# Tuning a minibinder against an enamine/imine deaminase

Our starting design is a 73-residue minibinder that lays a helix and a three-stranded sheet against an enamine/imine deaminase from Alphaproteobacteria. The structures here are computed, and every change in binding is a prediction rather than a measurement.

Target: MSDITRIATGQRMSQAVVHGSTIYLAGQVGTPGTSVTEQTQEILDKVDSLLEQTGSDKTRILSATIWMASMDDFADMNAVWDAWVPEGHAPARATGESALATPKHLVEVIIIAAKA

Starting binder: QSLLERLREEALEGVARRFEMRTGIELSPEELARYAEVVPKAGVNEKGREYTVFKVVVRFQGFRYLFYNVVFV

Predicted complex (target, then binder):
Amino acid sequence: MSDITRIATGQRMSQAVVHGSTIYLAGQVGTPGTSVTEQTQEILDKVDSLLEQTGSDKTRILSATIWMASMDDFADMNAVWDAWVPEGHAPARATGESALATPKHLVEVIIIAAKA
Amino acid sequence: QSLLERLREEALEGVARRFEMRTGIELSPEELARYAEVVPKAGVNEKGREYTVFKVVVRFQGFRYLFYNVVFV
């Protein structure tokens, strides 16, 4: 038996994969067509849930990669992010512009975290 | 109705949707408000847009749920 655990495994992907003490989340997206604020809020709720299911929490995030459909939305996304991030536990974060799965997806967040 | 009260109502609409997505439980914003403690905090983003962050703690059926909801002015 491998030391790999998978959460919510579908045909194409798992929502989370744990190997040793490291957690890899699938890229998280929100409801397409809602505002970047609403999509970011939904994404971070999903991140919280997946981290909880894998024995972790947002104080243990190592890396966060954020893809924005447009950097015009950067400040609005950051308002949500800054409210959510625990003081003193900001992850190594990178943000850039990228086409997402559909034109109505505005933000995607990719998390790597440490298991508790 | 004050501006803060309108922003609070908007926040609770958003939280009700997110609560349903997380739990599968459908509550109207008015029903949700009966179980929620809501604390506002003003903010301004890098572009100078004013917003309010609502910290919303929902206590429902013995469970505690925390939401941060950003509403732009």

The binder's first helix runs along an acidic target helix, where its Arg17, Arg18 and Arg22 form salt bridges with Glu38, Asp45 and Glu52, respectively. The sheet and one of its loops cover a second helical stretch of the target, around Ala75, Asp76, Ala79 and Ala83.

Each candidate makes one or more substitutions in the current lead, the best design so far, and is compared with it.

## 1. What does E46L do in the binder's loop?

Prediction: computed binding goes down sharply.

The binder's Glu46 rests against target Ala75 and hydrogen bonds to Asn78. Leucine has neither the charge nor a side chain capable of that bond, which may explain the drop. The candidate cannot be placed reliably on the target, and the starting design stays in the lead.

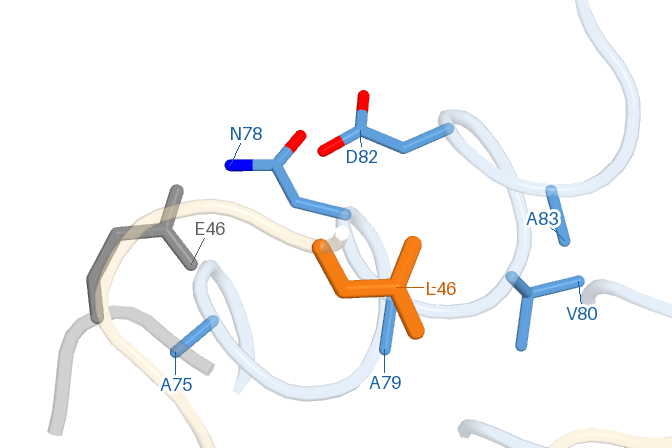
E46L, overlaid on the earlier design's pose near target Ala75, Asn78 and Asp82, with the old side chain in gray, the new one in orange and target residues in blue. Only one of the repeated predictions is pictured each time, with dashes for its possible hydrogen bonds; the text counts only contacts that most of the models share.

## 2. How does V53L fare on the second strand?

Prediction: the substitution is expected to hurt.

Valine and leucine both lie against target Ala83, so the contacts offer no explanation. Valine's branched side chain generally suits strands, which could matter here. The binder keeps Val53.

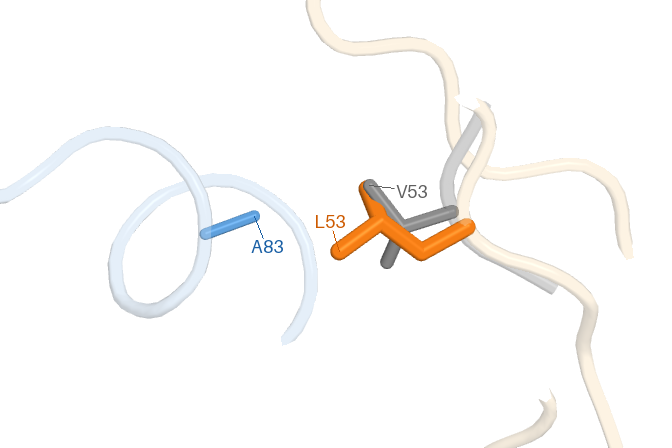
V53L beside target Ala83.

## 3. What about M21R in the first helix?

Prediction: computed binding goes up.

The binder's Met21 leans on target Glu42 but has no charge to offer it. Arginine keeps that packing and adds a salt bridge, the likely source of the gain. This candidate becomes the current lead.

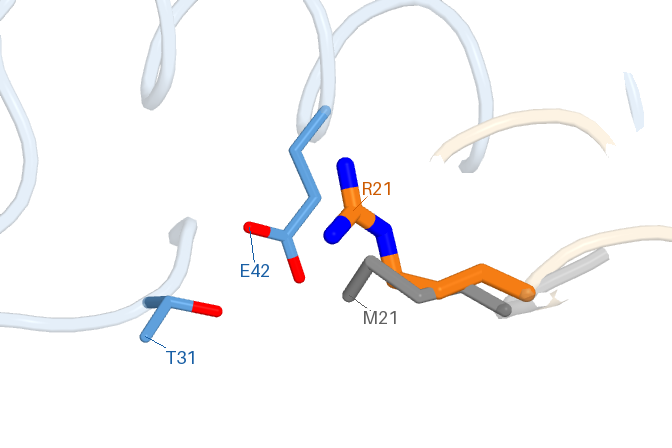
M21R with target Thr31 and Glu42.

## 4. What comes of combining V15A, K41R and N69I?

Prediction: the set is expected to be strongly deleterious.

The binder's Val15 (first helix) and Lys41 (first strand) have no lasting contact with the target, while Asn69 (third strand) only grazes target Gln41. The candidate's placement becomes uncertain. An effect on the binder's own fold is possible, but no single substitution can be blamed, and none is kept.

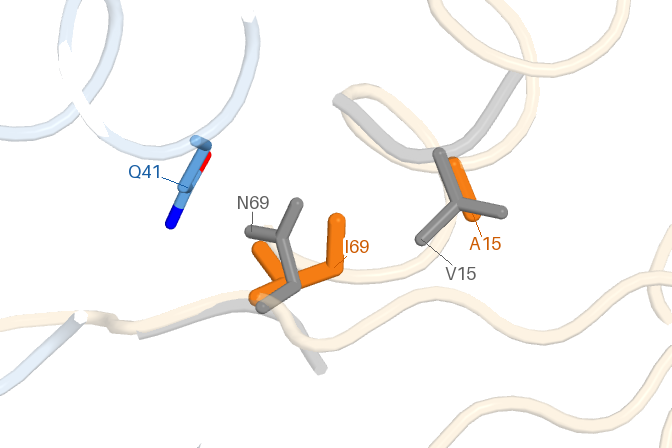
N69I and V15A, shown with target Gln41.

## 5. How do R22K, E46R and F67Y work together?

Prediction: computed binding falls steeply.

In the current lead, helix residue Arg22 just brushes target Glu52, and third-strand Phe67 just brushes Asp45. E46R reverses the charge of the binder's Asn78 partner, making it a suspect, though not an isolated one. No dependable binding arrangement emerges, and the lead stands.

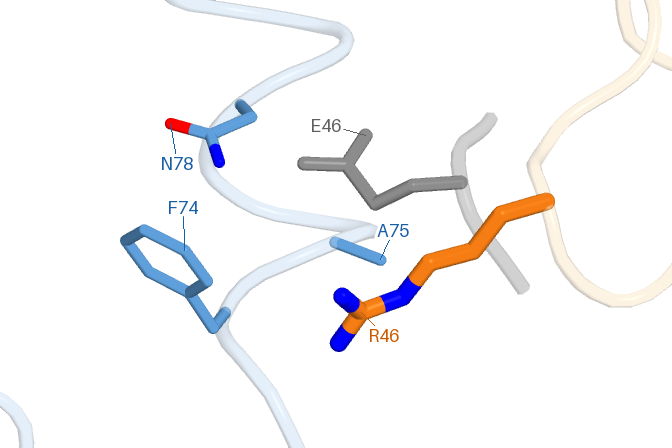
E46R, superimposed on the earlier pose near target Phe74, Ala75 and Asn78.

## 6. What happens with E46D?

Prediction: the substitution is expected to be neutral.

Aspartate is one carbon shorter than glutamate. It loses the hydrogen bond to target Asn78 and hardly reaches Ala75, yet the candidate holds level. This suggests that the negative charge counts for more than those contacts. With no gain, Glu46 stays.

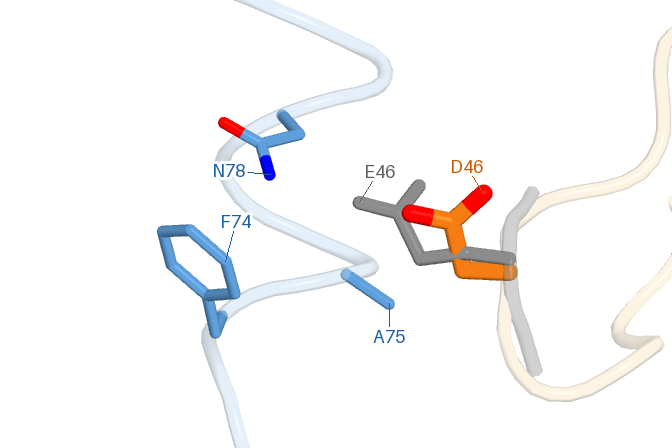
E46D near target Phe74, Ala75 and Asn78.

## 7. What is the effect of E20R, N45T and F72Y?

Prediction: together they are expected to help.

On the third strand, the binder's Phe72 lay against target Asp76. Tyrosine's hydroxyl allows a hydrogen bond to that residue, and the side chain also packs against Thr37. On the first strand, Thr45 keeps Asn45's contact with target Ala75 but gives up its bond to Asp76. Helix position 20 has no steady target contact either way.

Elsewhere, the binder's Tyr68 meets target Trp84, while Val70 loses touch with Ala79. Tyr72 is a plausible contributor, but the credit belongs to the set, and all three go into the new lead.

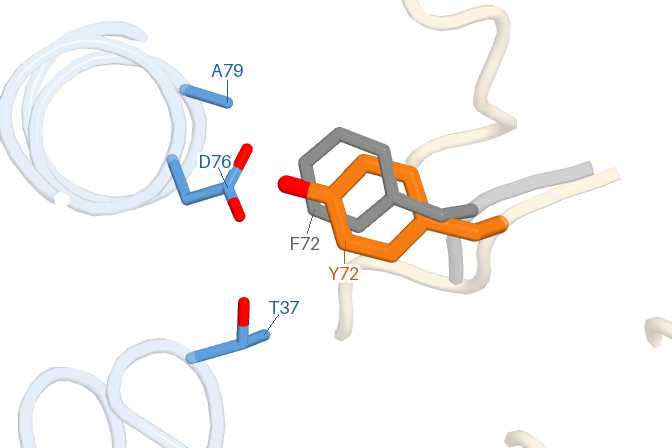
F72Y with target Thr37, Asp76 and Ala79.

## 8. How does V70I play out on the third strand?

Prediction: computed binding rises.

The binder's Val70 sits against target Thr37 and Val80, with a backbone hydrogen bond to Gln41. Isoleucine retains all of this and reaches Ala79 too. Its extra carbon probably fills this largely nonpolar patch better while keeping a shape that suits a strand. Although the binder's Glu46 slips off Ala75, Ile70 is carried forward.

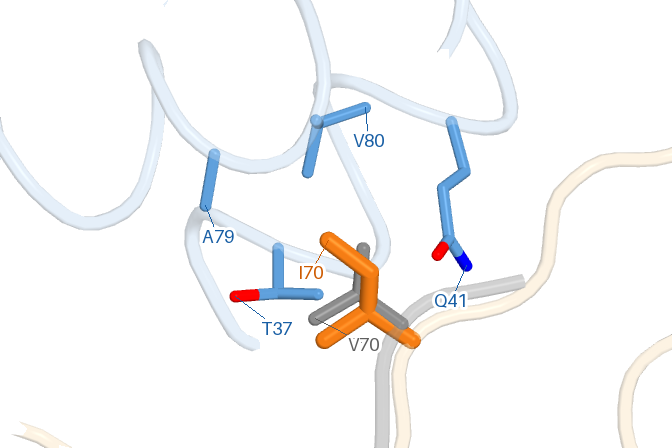
V70I among target Thr37, Gln41, Ala79 and Val80.

## 9. What does R18Y do in the first helix?

Prediction: it is expected to hurt badly.

The binder's Arg18 lies along target Gln41 and forms a salt bridge with Asp45. A neutral, rigid tyrosine ring cannot supply that pairing, a likely reason the model finds no convincing placement. Arg18 is retained.

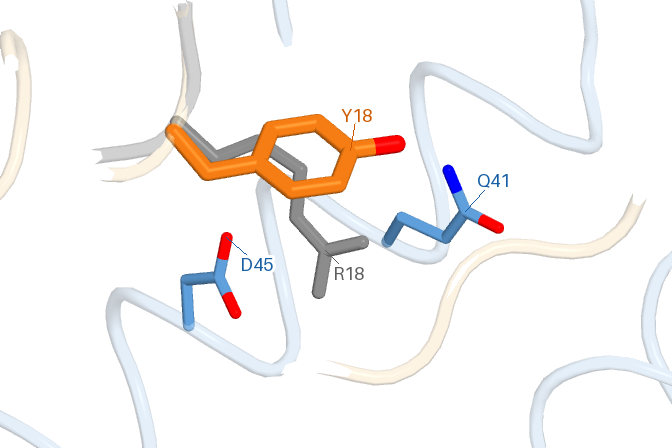
R18Y, overlaid on the earlier pose beside target Gln41 and Asp45.

## 10. And R21Y, one turn along?

Prediction: computed binding drops a long way.

The binder's Arg21 both packs and pairs with target Glu42, and with tyrosine the complex is no longer well defined. Lost charge may be only part of the story: neutral methionine worked in the starting design, so the bulky ring may also fit poorly. The lead keeps Arg21.

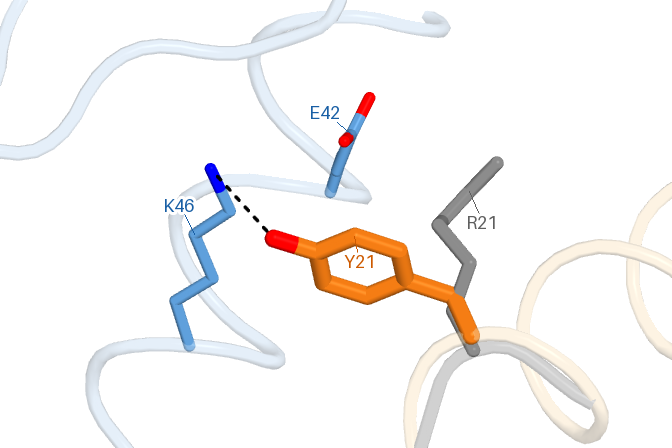
R21Y near target Glu42 and Lys46.

## 11. Where does E46Q leave the design?

Prediction: the substitution is expected to be highly deleterious.

In the current lead, Glu46 hydrogen bonds to target Asn78 and sits near the like-charged Asp82. Glutamine keeps the bond and removes the apparent repulsion, so the contacts do not explain the result. Alongside E46D, it suggests that the charge itself is useful. The lead is unchanged.

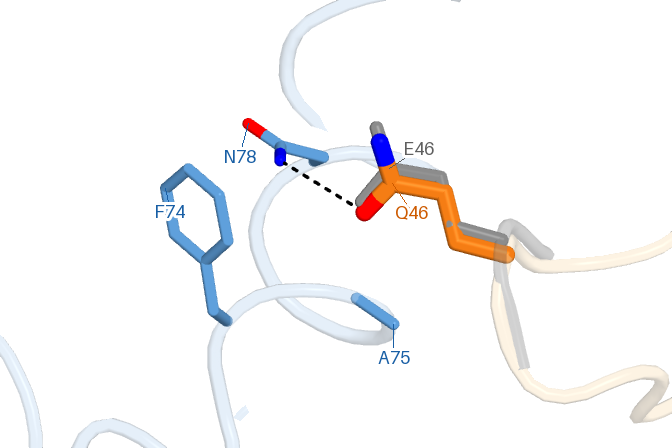
E46Q with target Phe74, Ala75 and Asn78.

## 12. How does R18K compare?

Prediction: computed binding goes down heavily.

Lysine keeps the positive charge, yet the binder has no reliable position on the target. Arginine's longer reach and flat, hydrogen-bonding tip may be needed to lie along target Gln41 while engaging Asp45. That reading also fits the tyrosine result, and Arg18 remains.

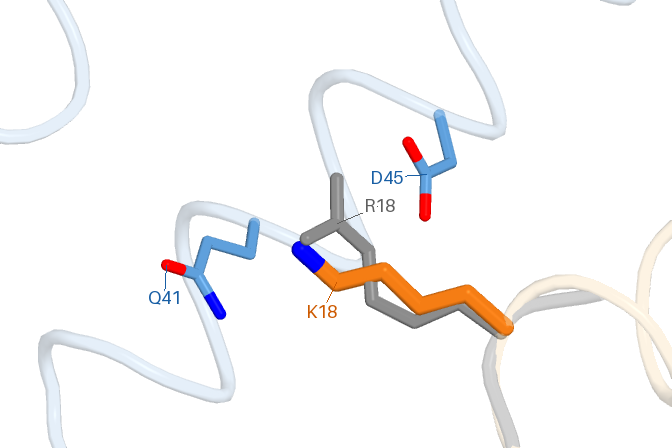
R18K, superimposed on the earlier pose with target Gln41 and Asp45.

## 13. What do E46M, F67Q and Y72A do as a group?

Prediction: a large loss of binding is expected.

The binder gives up the acid facing target Asn78, the ring now resting on Asp45, and the tyrosine now hydrogen bonding to Thr37 and Asp76. How this candidate would sit is unclear. Any of the three losses could contribute, and none of the substitutions is adopted.

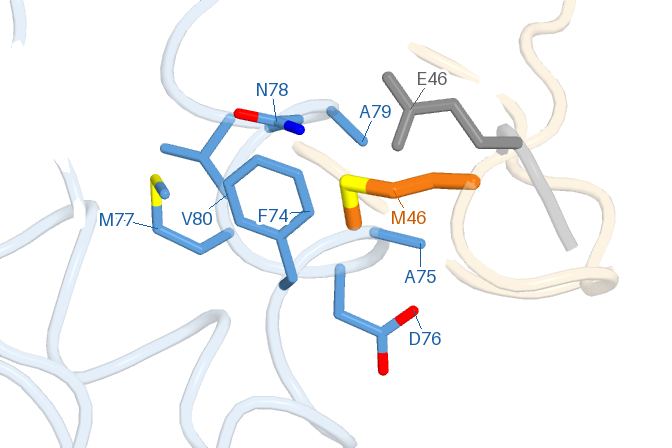
E46M, overlaid on the earlier pose along the target stretch from Phe74 to Val80.

## 14. What about E46A alone?

Prediction: computed binding is much lower.

Alanine loses the hydrogen bond to target Asn78 and only skims Ala75. Aspartate had similarly sparse contacts in an earlier lead without a penalty, so the missing charge again seems the better explanation. Glu46 is kept.

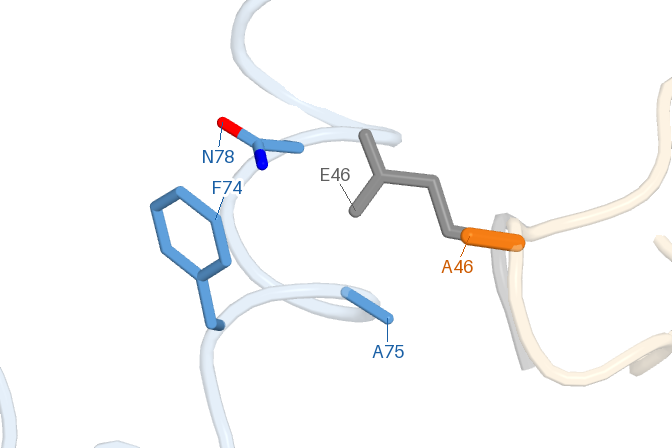
E46A near target Phe74, Ala75 and Asn78.

## 15. How does K47E affect the same loop?

Prediction: it is expected to hurt severely.

The binder's Lys47 hydrogen bonds to the backbone of target Asp72 and rests on Ala75. Glutamate cannot donate that bond, and it would bring a negative charge toward Asp72 and Asp76. Both may contribute to the uncertain placement of this candidate, which is dropped.

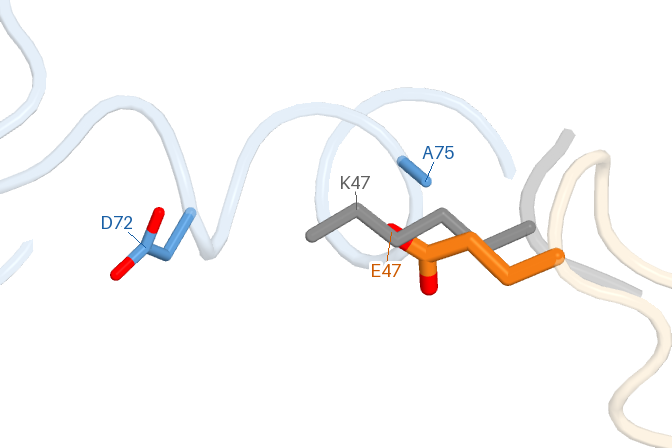
K47E, superimposed on the earlier pose beside target Asp72 and Ala75.

## 16. What does F63K do on the third strand?

Prediction: the substitution is expected to be beneficial.

Neither side chain makes steady contact with the target, and the binder's Tyr72 even loses its hydrogen bond to Asp76, so the contacts leave the gain unexplained. Extra positive charge may suit this acidic target face from a distance. The candidate takes the lead.

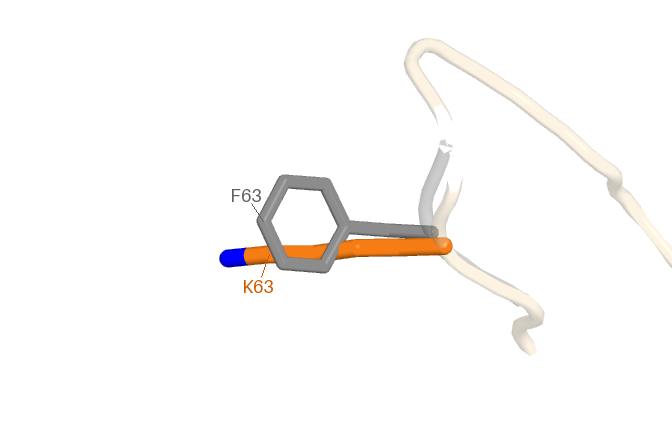
F63K, with no target residue close enough to be drawn.

## The final design

Candidate 16 is the best overall, carrying E20R, M21R, N45T, F63K, V70I and F72Y. Its predicted binding is far better than the starting design's, and its interface is modelled with confidence.

Final binder: QSLLERLREEALEGVARRFRRRTGIELSPEELARYAEVVPKAGVTEKGREYTVFKVVVRFQGKRYLFYNIVYV

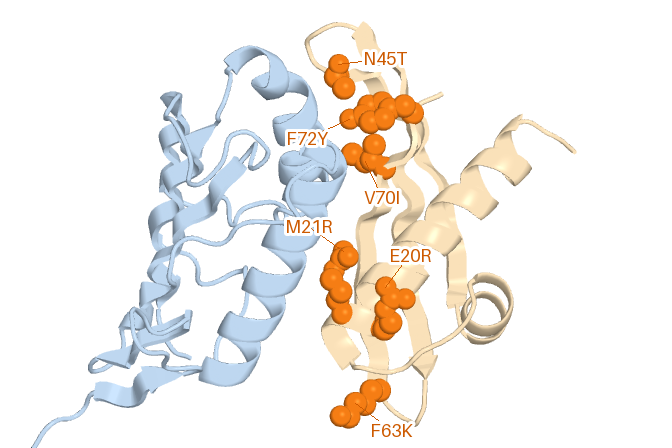
The final complex, with the target in pale blue, the binder in pale orange and side chains that differ from the start as orange spheres.

## What this target wants from a binder

Along the acidic target helix, the predictions favor arginines at binder positions 17, 18, 21 and 22, facing Glu38, Asp45, Glu42 and Glu52, respectively. The evidence is most direct at 18 and 21, where tyrosine is best avoided. At 18, even lysine falls far short.

On the sheet, they favor closely fitted packing: isoleucine at 70 against target Thr37, Ala79 and Val80, and valine over leucine at 53. Tyr72 hydrogen bonds to target Thr37, though it arrived as part of a set. Also supporting the modelled interface, without being tested individually, are the binder's Arg49, paired with Asp76, and Thr45, Tyr51, Phe67 and Tyr68, packed against Ala75, Ala79, Asp45 and Ala83, respectively.

In the binder's loop, the predictions favor lysine at 47, reaching the backbone of target Asp72, and an acid at 46, near Asn78. Away from the interface, they prefer lysine to phenylalanine at 63. Avoid putting glutamate at 47 or neutralizing 46, however unhelpful its charge looks beside target Asp82.